The target is a DUF982 domain-containing protein from Rhizobium, or possibly one domain of it. Its site is a mostly helical surface with a nonpolar center and a polar rim, and the binder is a 91-residue minibinder.

Target sequence: MEWDTPIEFDPVILMFHDPDRLLSVRTAIGAANALMKEFPCDDGEEFLAAIKVCLDVVQGNAAPGELRAAIIRAAAEAGITAIAVLH

Starting binder sequence: MFEEEIRQLRKALKKAKKDPNVSQEIIDDIKIQIGMYEFAEYIYNKVDKREKLTEEDKRRLSLVVGIASGLNLNRKEVIEEVDEIIREANN

Structure prediction before any mutation:
Amino acid sequence: MEWDTPIEFDPVILMFHDPDRLLSVRTAIGAANALMKEFPCDDGEEFLAAIKVCLDVVQGNAAPGELRAAIIRAAAEAGITAIAVLH
Amino acid sequence: MFEEEIRQLRKALKKAKKDPNVSQEIIDDIKIQIGMYEFAEYIYNKVDKREKLTEEDKRRLSLVVGIASGLNLNRKEVIEEVDEIIREANN
Repeated sequence: MEWDTPIEFDPVILMFHDPDRLLSVRTAIGAANALMKEFPCDDGEEFLAAIKVCLDVVQGNAAPGELRAAIIRAAAEAGITAIAVLH
Repeated sequence: MFEEEIRQLRKALKKAKKDPNVSQEIIDDIKIQIGMYEFAEYIYNKVDKREKLTEEDKRRLSLVVGIASGLNLNRKEVIEEVDEIIREANN
């Protein structure tokens, strides 16, 4: 076994603008990349809180679902619609 | 916030480098842990001060999360970046 499963949570679909696009986020690395590469602002309170939760999760100090919640709050702060995909 | 963890890992690294029975893989694993703690502390402090993340900060954040997520990353590149993080933390 040379590969471990990524840290996962139930998907969130983020609806970005300029250009209009959809991004499905369901892993810690996917959340980190969305925050770093796709978010329109990088200095909001919820944006920075989500960065801290990314680090908390990778250190085992927070559950992956906490990162899902944090990115939803950061999206709301940035004016990005977040659609929670539940099963 | 990780001062004690980092101090213990730095002591372990120093001893490991002098011990002929300790493999380079183990030495590299200790370095990776130090770098992850040092970078996390750096980012936590930056966020607490509400400072903007630089493009280098963002690139390193993706690397650190990738390491923790078990991605199959280029190990030579990972060690080179971790060495840089550790060196910057000492200064």

Helix 2 of the binder lies against target L48, K52, L55 and D56, while helix 3 covers a patch that includes target I29, A32, M36 and I51. All structures and binding effects described here are computed, not measured in a laboratory. Each round alters the running best, initially the starting binder, and is compared with it.

Round 1 makes the substitutions V47W/N72A, and predicted binding is reduced. Binder V47, in helix 2, rests against target L48 and K52, whereas the loop residue N72 has no lasting contact. Tryptophan may be too bulky for the valine's place, but the variant cannot be placed reliably on the target, and neither substitution is tested alone.

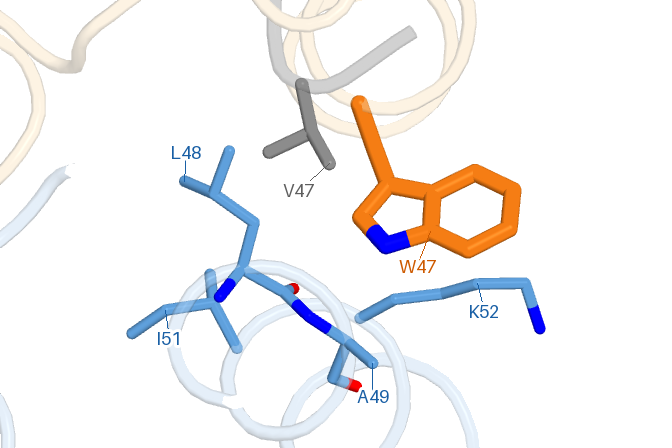
V47W near target L48, I51 and K52, with the old side chain in gray, the new one in orange and target residues in blue. Each close-up shows one of several predicted models, with close polar atoms joined by dashes; only those that persist from model to model count as bonds in the text.

Round 2 makes L61F in helix 3, and computed binding goes up sharply. The leucine touches target M36, I51 and L55; phenylalanine keeps these partners and also reaches A32 and C54. The larger ring probably fills the nonpolar hollow between the target's helices more completely. Elsewhere, binder Y44 gains a hydrogen bond to target Q59, and binder Y37 meets target M1 and W3. This variant becomes the running best.

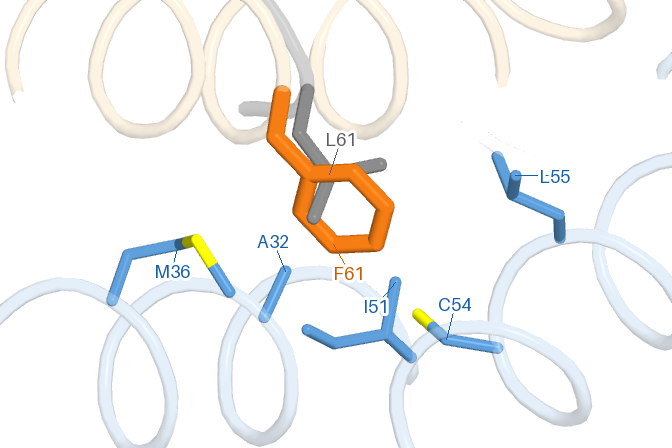
L61F among target A32, M36, I51, C54 and L55.

With Y37F in round 3, predicted binding is essentially unchanged. This helix 2 residue loses its hydroxyl and its contact with target M1, but the ring stays against W3. Neither loss appears to matter much, and the running best keeps tyrosine.

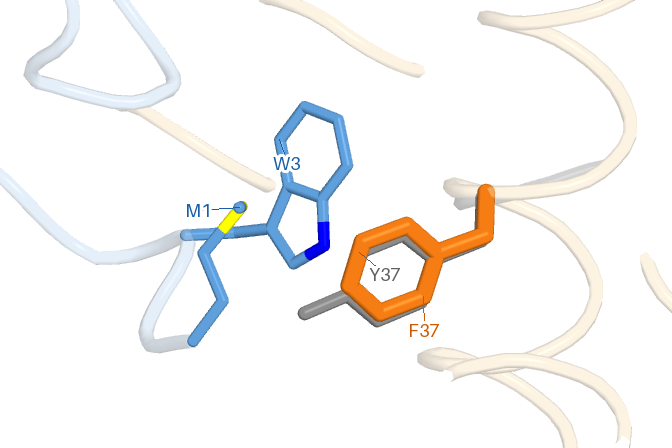
Y37F beside target M1 and W3.

Round 4 tries S69P in helix 3, and computed binding goes down. The serine only grazes target D4, T5, A28 and I29. Proline settles against target I7, but binder M36 and Y37 lose their contacts at the target's N-terminus. Proline lacks a backbone amide hydrogen and restricts backbone rotation, so it may distort this part of the helix.

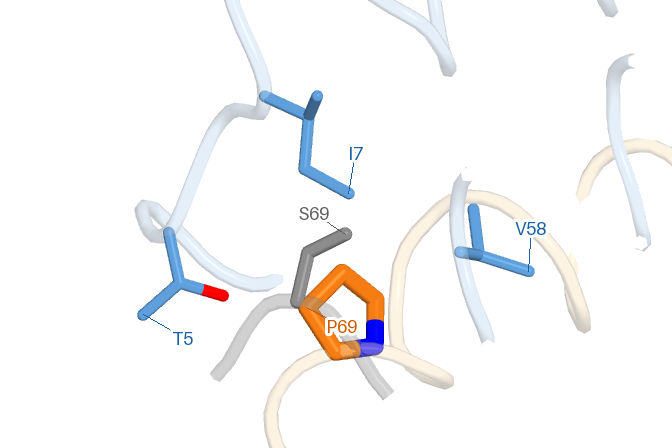
S69P near target T5, I7 and V58, with the old binder laid onto the new pose.

S69T, in round 5, leaves predicted binding about the same. Like serine, threonine only brushes the surface around target T5 and I29. The backbone of binder G70 gains a hydrogen bond to target D4, while binder Y37 and V65 part from target W3 and C54, respectively. These shifts may offset one another, and serine is retained.

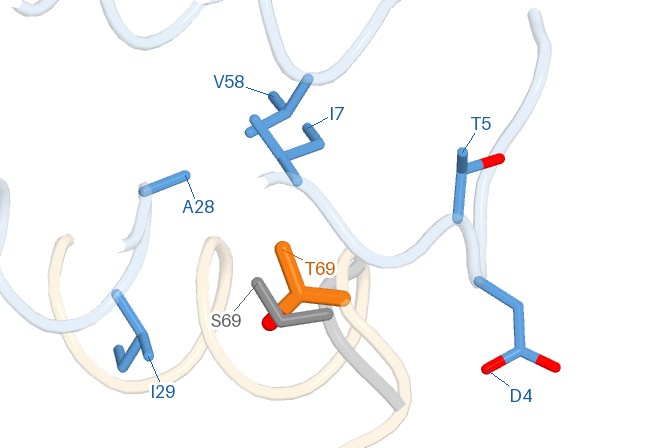
S69T with target D4, T5, I7, A28, I29 and V58.

Round 6 combines F2H/S69A, with no clear change in computed binding. In a binder loop, F2 lies against target M1 and Q59, and histidine trades this packing for a hydrogen bond to Q59. Alanine at 69 makes no stable contact, which suggests that the serine hydroxyl is dispensable. Neither substitution is carried forward.

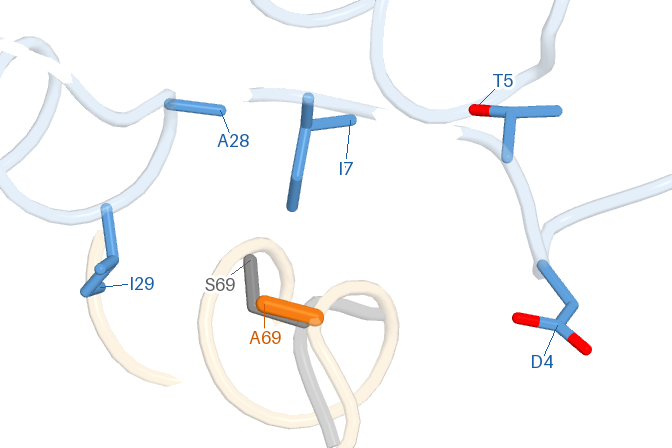
S69A near target D4, T5, I7, A28 and I29.

In round 7, F61L/V65I reduces predicted binding. Both positions lie in helix 3. Leucine at 61 no longer reaches target A32 and C54, and isoleucine at 65 keeps target I29 and A32 but loses A28 and C54. Given round 2, removal of the ring is the likely cause, although the isoleucine's own effect cannot be separated out.

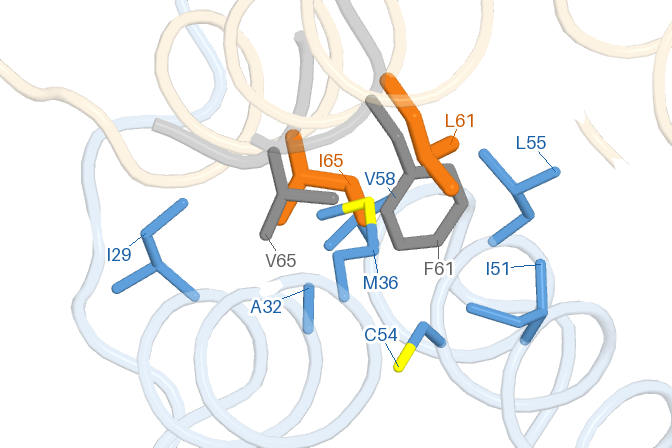
F61L/V65I among target I29, A32, M36, I51, C54 and L55.

Round 8 introduces Y44S/R50I, and computed binding falls. Binder Y44, in helix 2, lies across target K52 and L55 and hydrogen bonds to D56 and Q59. Serine is too short to do the same and merely skims target K52. Isoleucine at loop position 50 fits more closely against target E45 and L48 than arginine does, so the missing tyrosine is the more plausible cause.

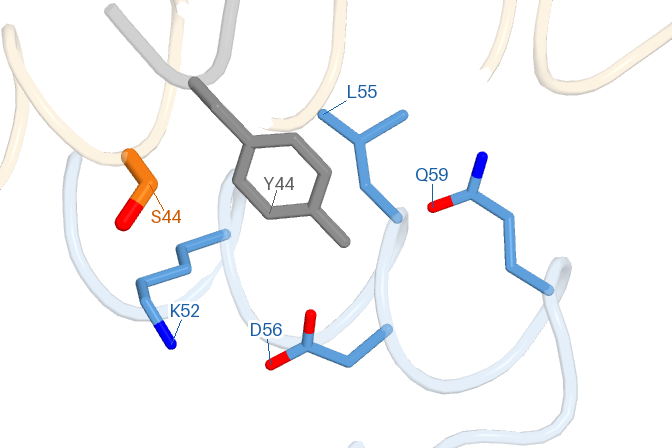
Y44S opposite target K52, L55, D56 and Q59.

Round 9 makes K52Q in a binder loop, and predicted binding holds steady. The lysine forms a salt bridge with target D42; glutamine replaces it with a hydrogen bond and still touches target D43. A neutral polar partner seems to serve this acidic edge about as well as a charged one. The lysine stays.

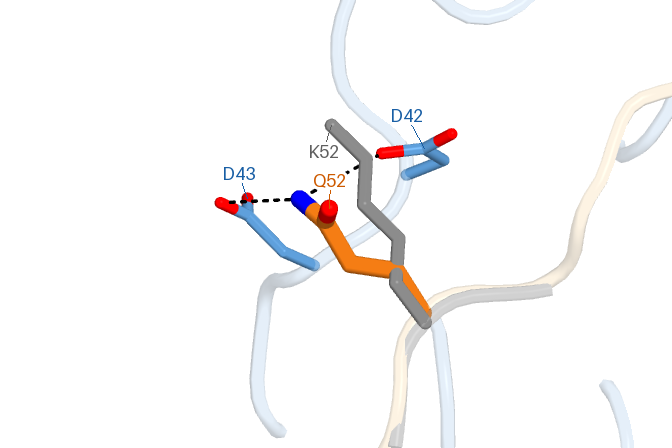
Binder K52Q beside target D42 and D43.

N21K follows in round 10, and computed binding hardly moves. Neither asparagine nor lysine at this loop position has a persistent contact with the target, so the added charge has no evident partner. It is not kept.

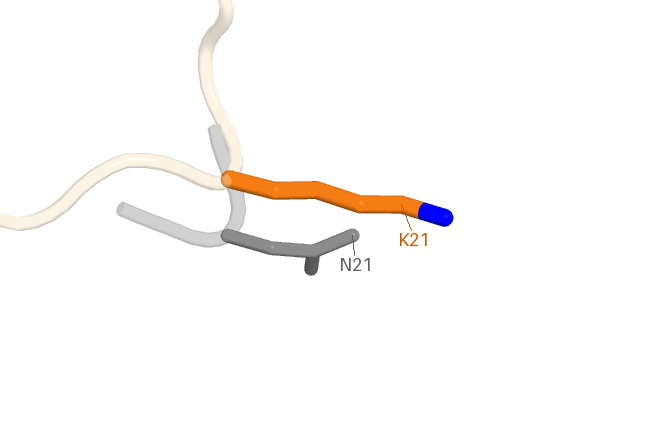
N21K, with no target residue close enough to be drawn.

After R50K in round 11, predicted binding is effectively unchanged. Both side chains are long, flexible and positive, and both make only glancing contact with target E45 and L48. That likeness probably accounts for the result, and arginine remains.

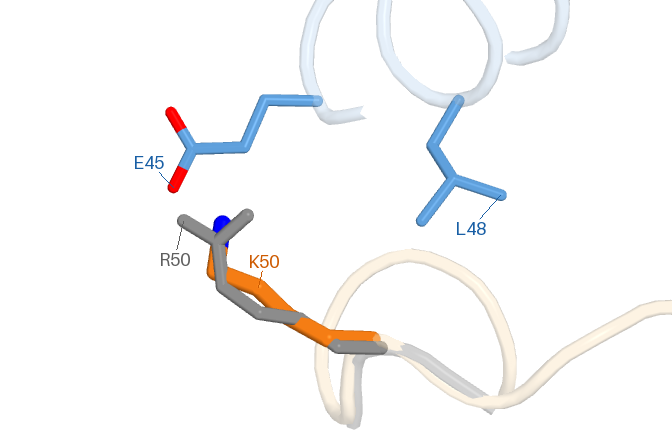
R50K near target E45 and L48.

Round 12 tests Y44Q, and computed binding goes down. Glutamine can form hydrogen bonds, yet here it only brushes target L55 and D56, reproducing neither the tyrosine's packing nor its bonds to D56 and Q59. As a single substitution, it ties the loss to position 44. The rigid ring probably both covers nonpolar surface and holds the hydroxyl where its partners lie.

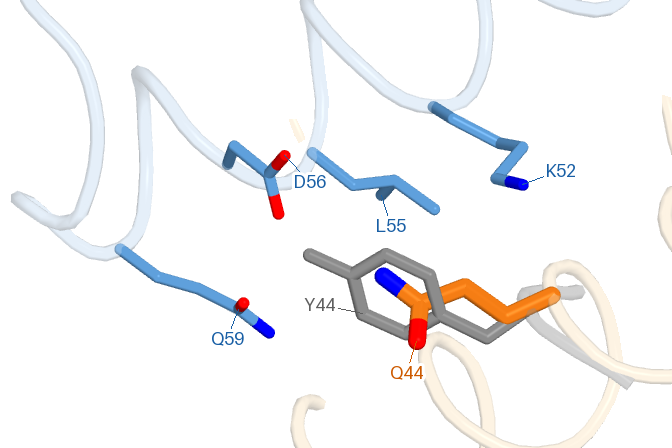
Y44Q facing target K52, L55, D56 and Q59.

Round 13 places I67M in helix 3, with little effect on predicted binding. The isoleucine has no regular partner on the target, and the longer methionine just grazes target W3, apparently too lightly to matter. The running best keeps isoleucine.

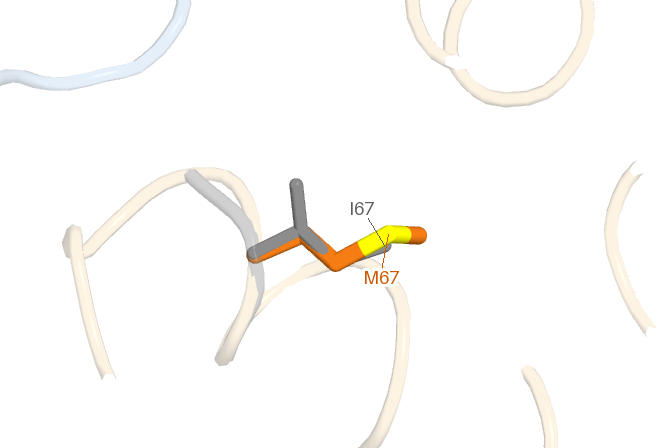
I67M, with no target residue near enough to appear.

With Y44F/V65I in round 14, predicted binding is reduced. Phenylalanine preserves the packing against target K52 and L55 but, lacking a hydroxyl, loses the hydrogen bonds to D56 and Q59. Isoleucine at 65 keeps the valine's partners this time and adds target V58. The lost hydrogen bonds offer the simplest explanation, but V65I also appears in round 7 and is never tested alone, so it may share the blame.

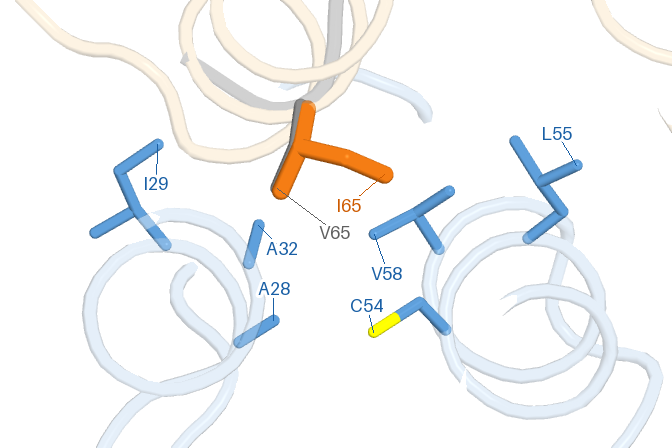
V65I among target A28, I29, A32, C54, L55 and V58.

Round 15 makes A40Y in helix 2, and predicted binding is improved. Alanine scarcely reaches target L55, whereas tyrosine lies against both L55 and Q59. The ring probably covers surface that a methyl group leaves open, and it suits a border between nonpolar and polar residues. Binder M36 and Y37 lose their contacts at the target's N-terminus, which suggests that these are not essential. A40Y joins L61F in the running best.

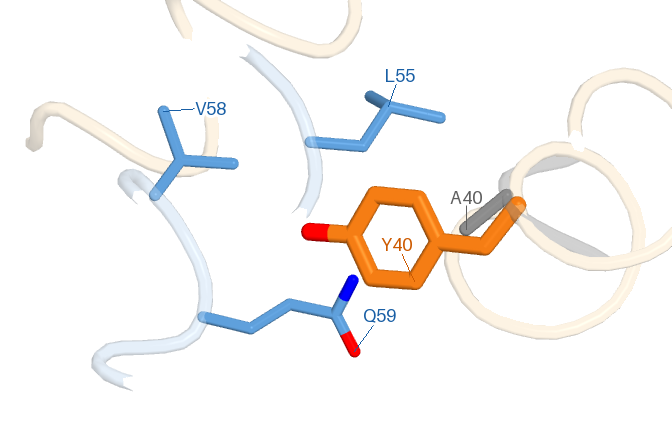
A40Y beside target L55, V58 and Q59.

In round 16, F2M leaves computed binding about level. In the current running best, binder F2 only skims target Q59, and methionine does the same. The choice of nonpolar side chain seems unimportant at so loose a contact, and phenylalanine stays.

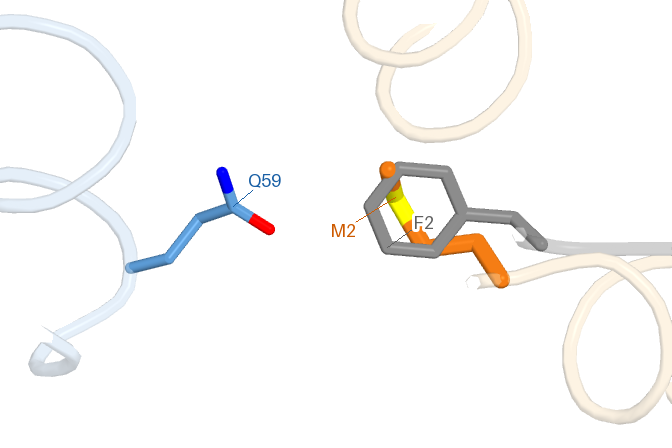
F2M near target Q59.

Round 17 combines I43M/S62I, and computed binding goes up. In helix 2, methionine keeps the isoleucine's contact with target L55 and extends to I51. In helix 3, serine's hydrogen bond to target N33 gives way to isoleucine packing against A32, N33, M36 and K37. Binder L53 meanwhile loses touch with target M36 and I51. Both substitutions plausibly bury more nonpolar surface, but their shares of the gain are unknown. Both enter the running best.

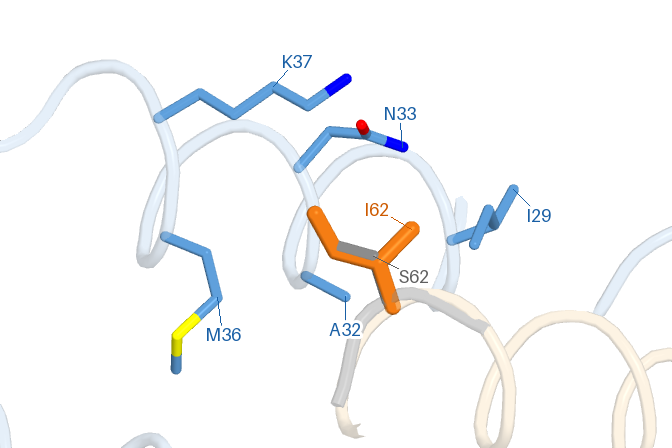
S62I with target I29, A32, N33, M36 and K37.

Round 18 tries A68G in helix 3, and predicted binding is about the same. The alanine methyl rests on target V58, while glycine only grazes V58 and I7. This small contact appears to contribute little, and the substitution is not adopted.

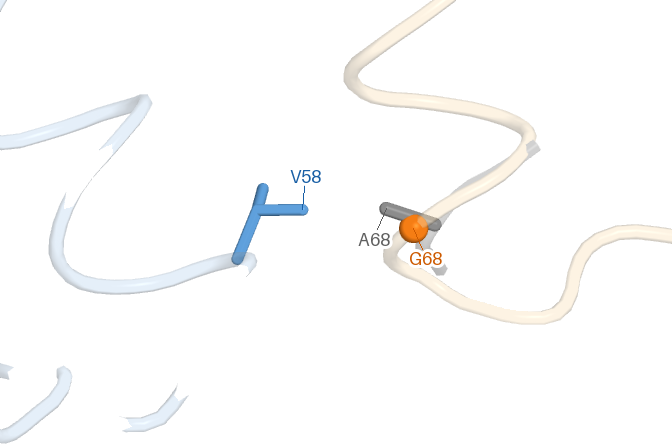
A68G beside target V58.

The best design overall carries A40Y/I43M/L61F/S62I. Its predicted binding is greatly improved over the start, and its interface is modelled with confidence.

Final binder sequence: MFEEEIRQLRKALKKAKKDPNVSQEIIDDIKIQIGMYEFYEYMYNKVDKREKLTEEDKRRFILVVGIASGLNLNRKEVIEEVDEIIREANN

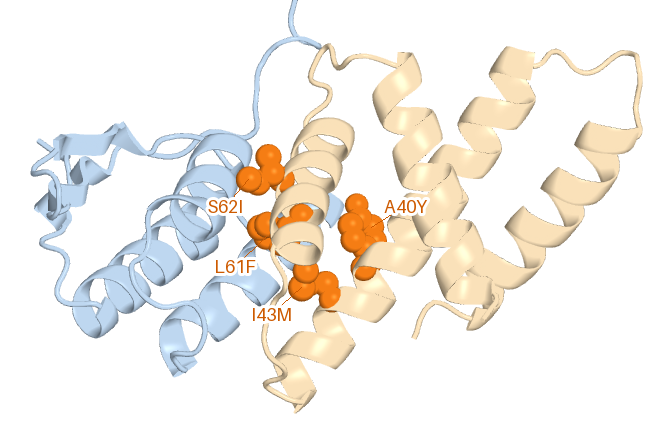
The final complex, with the target in pale blue, the binder in pale orange and the side chains of A40Y/I43M/L61F/S62I as orange spheres.

The predictions favor a binder that fills the nonpolar patch formed by target A32, M36, I51, C54 and L55. Phenylalanine at binder position 61 gives the largest gain, and methionine at 43 and isoleucine at 62, favored as a pair, extend the packing around it. Near target L55 and Q59, tyrosine is preferred at binder 40 for coverage and at 44 for packing combined with hydrogen bonds. Valines at binder 47 and 65 flank this center. At the rim, binder D48 pairs with target K52, binder R50 with target E45, and binder K52 and K58 with target D42, although the conservative exchanges at binder 50 and 52 make little difference.

The predictions argue against shrinking binder 61 to leucine, replacing the tyrosine at 44 or putting proline at 69. Tryptophan at 47 and isoleucine at 65 also call for caution, though the evidence against them comes only from paired substitutions.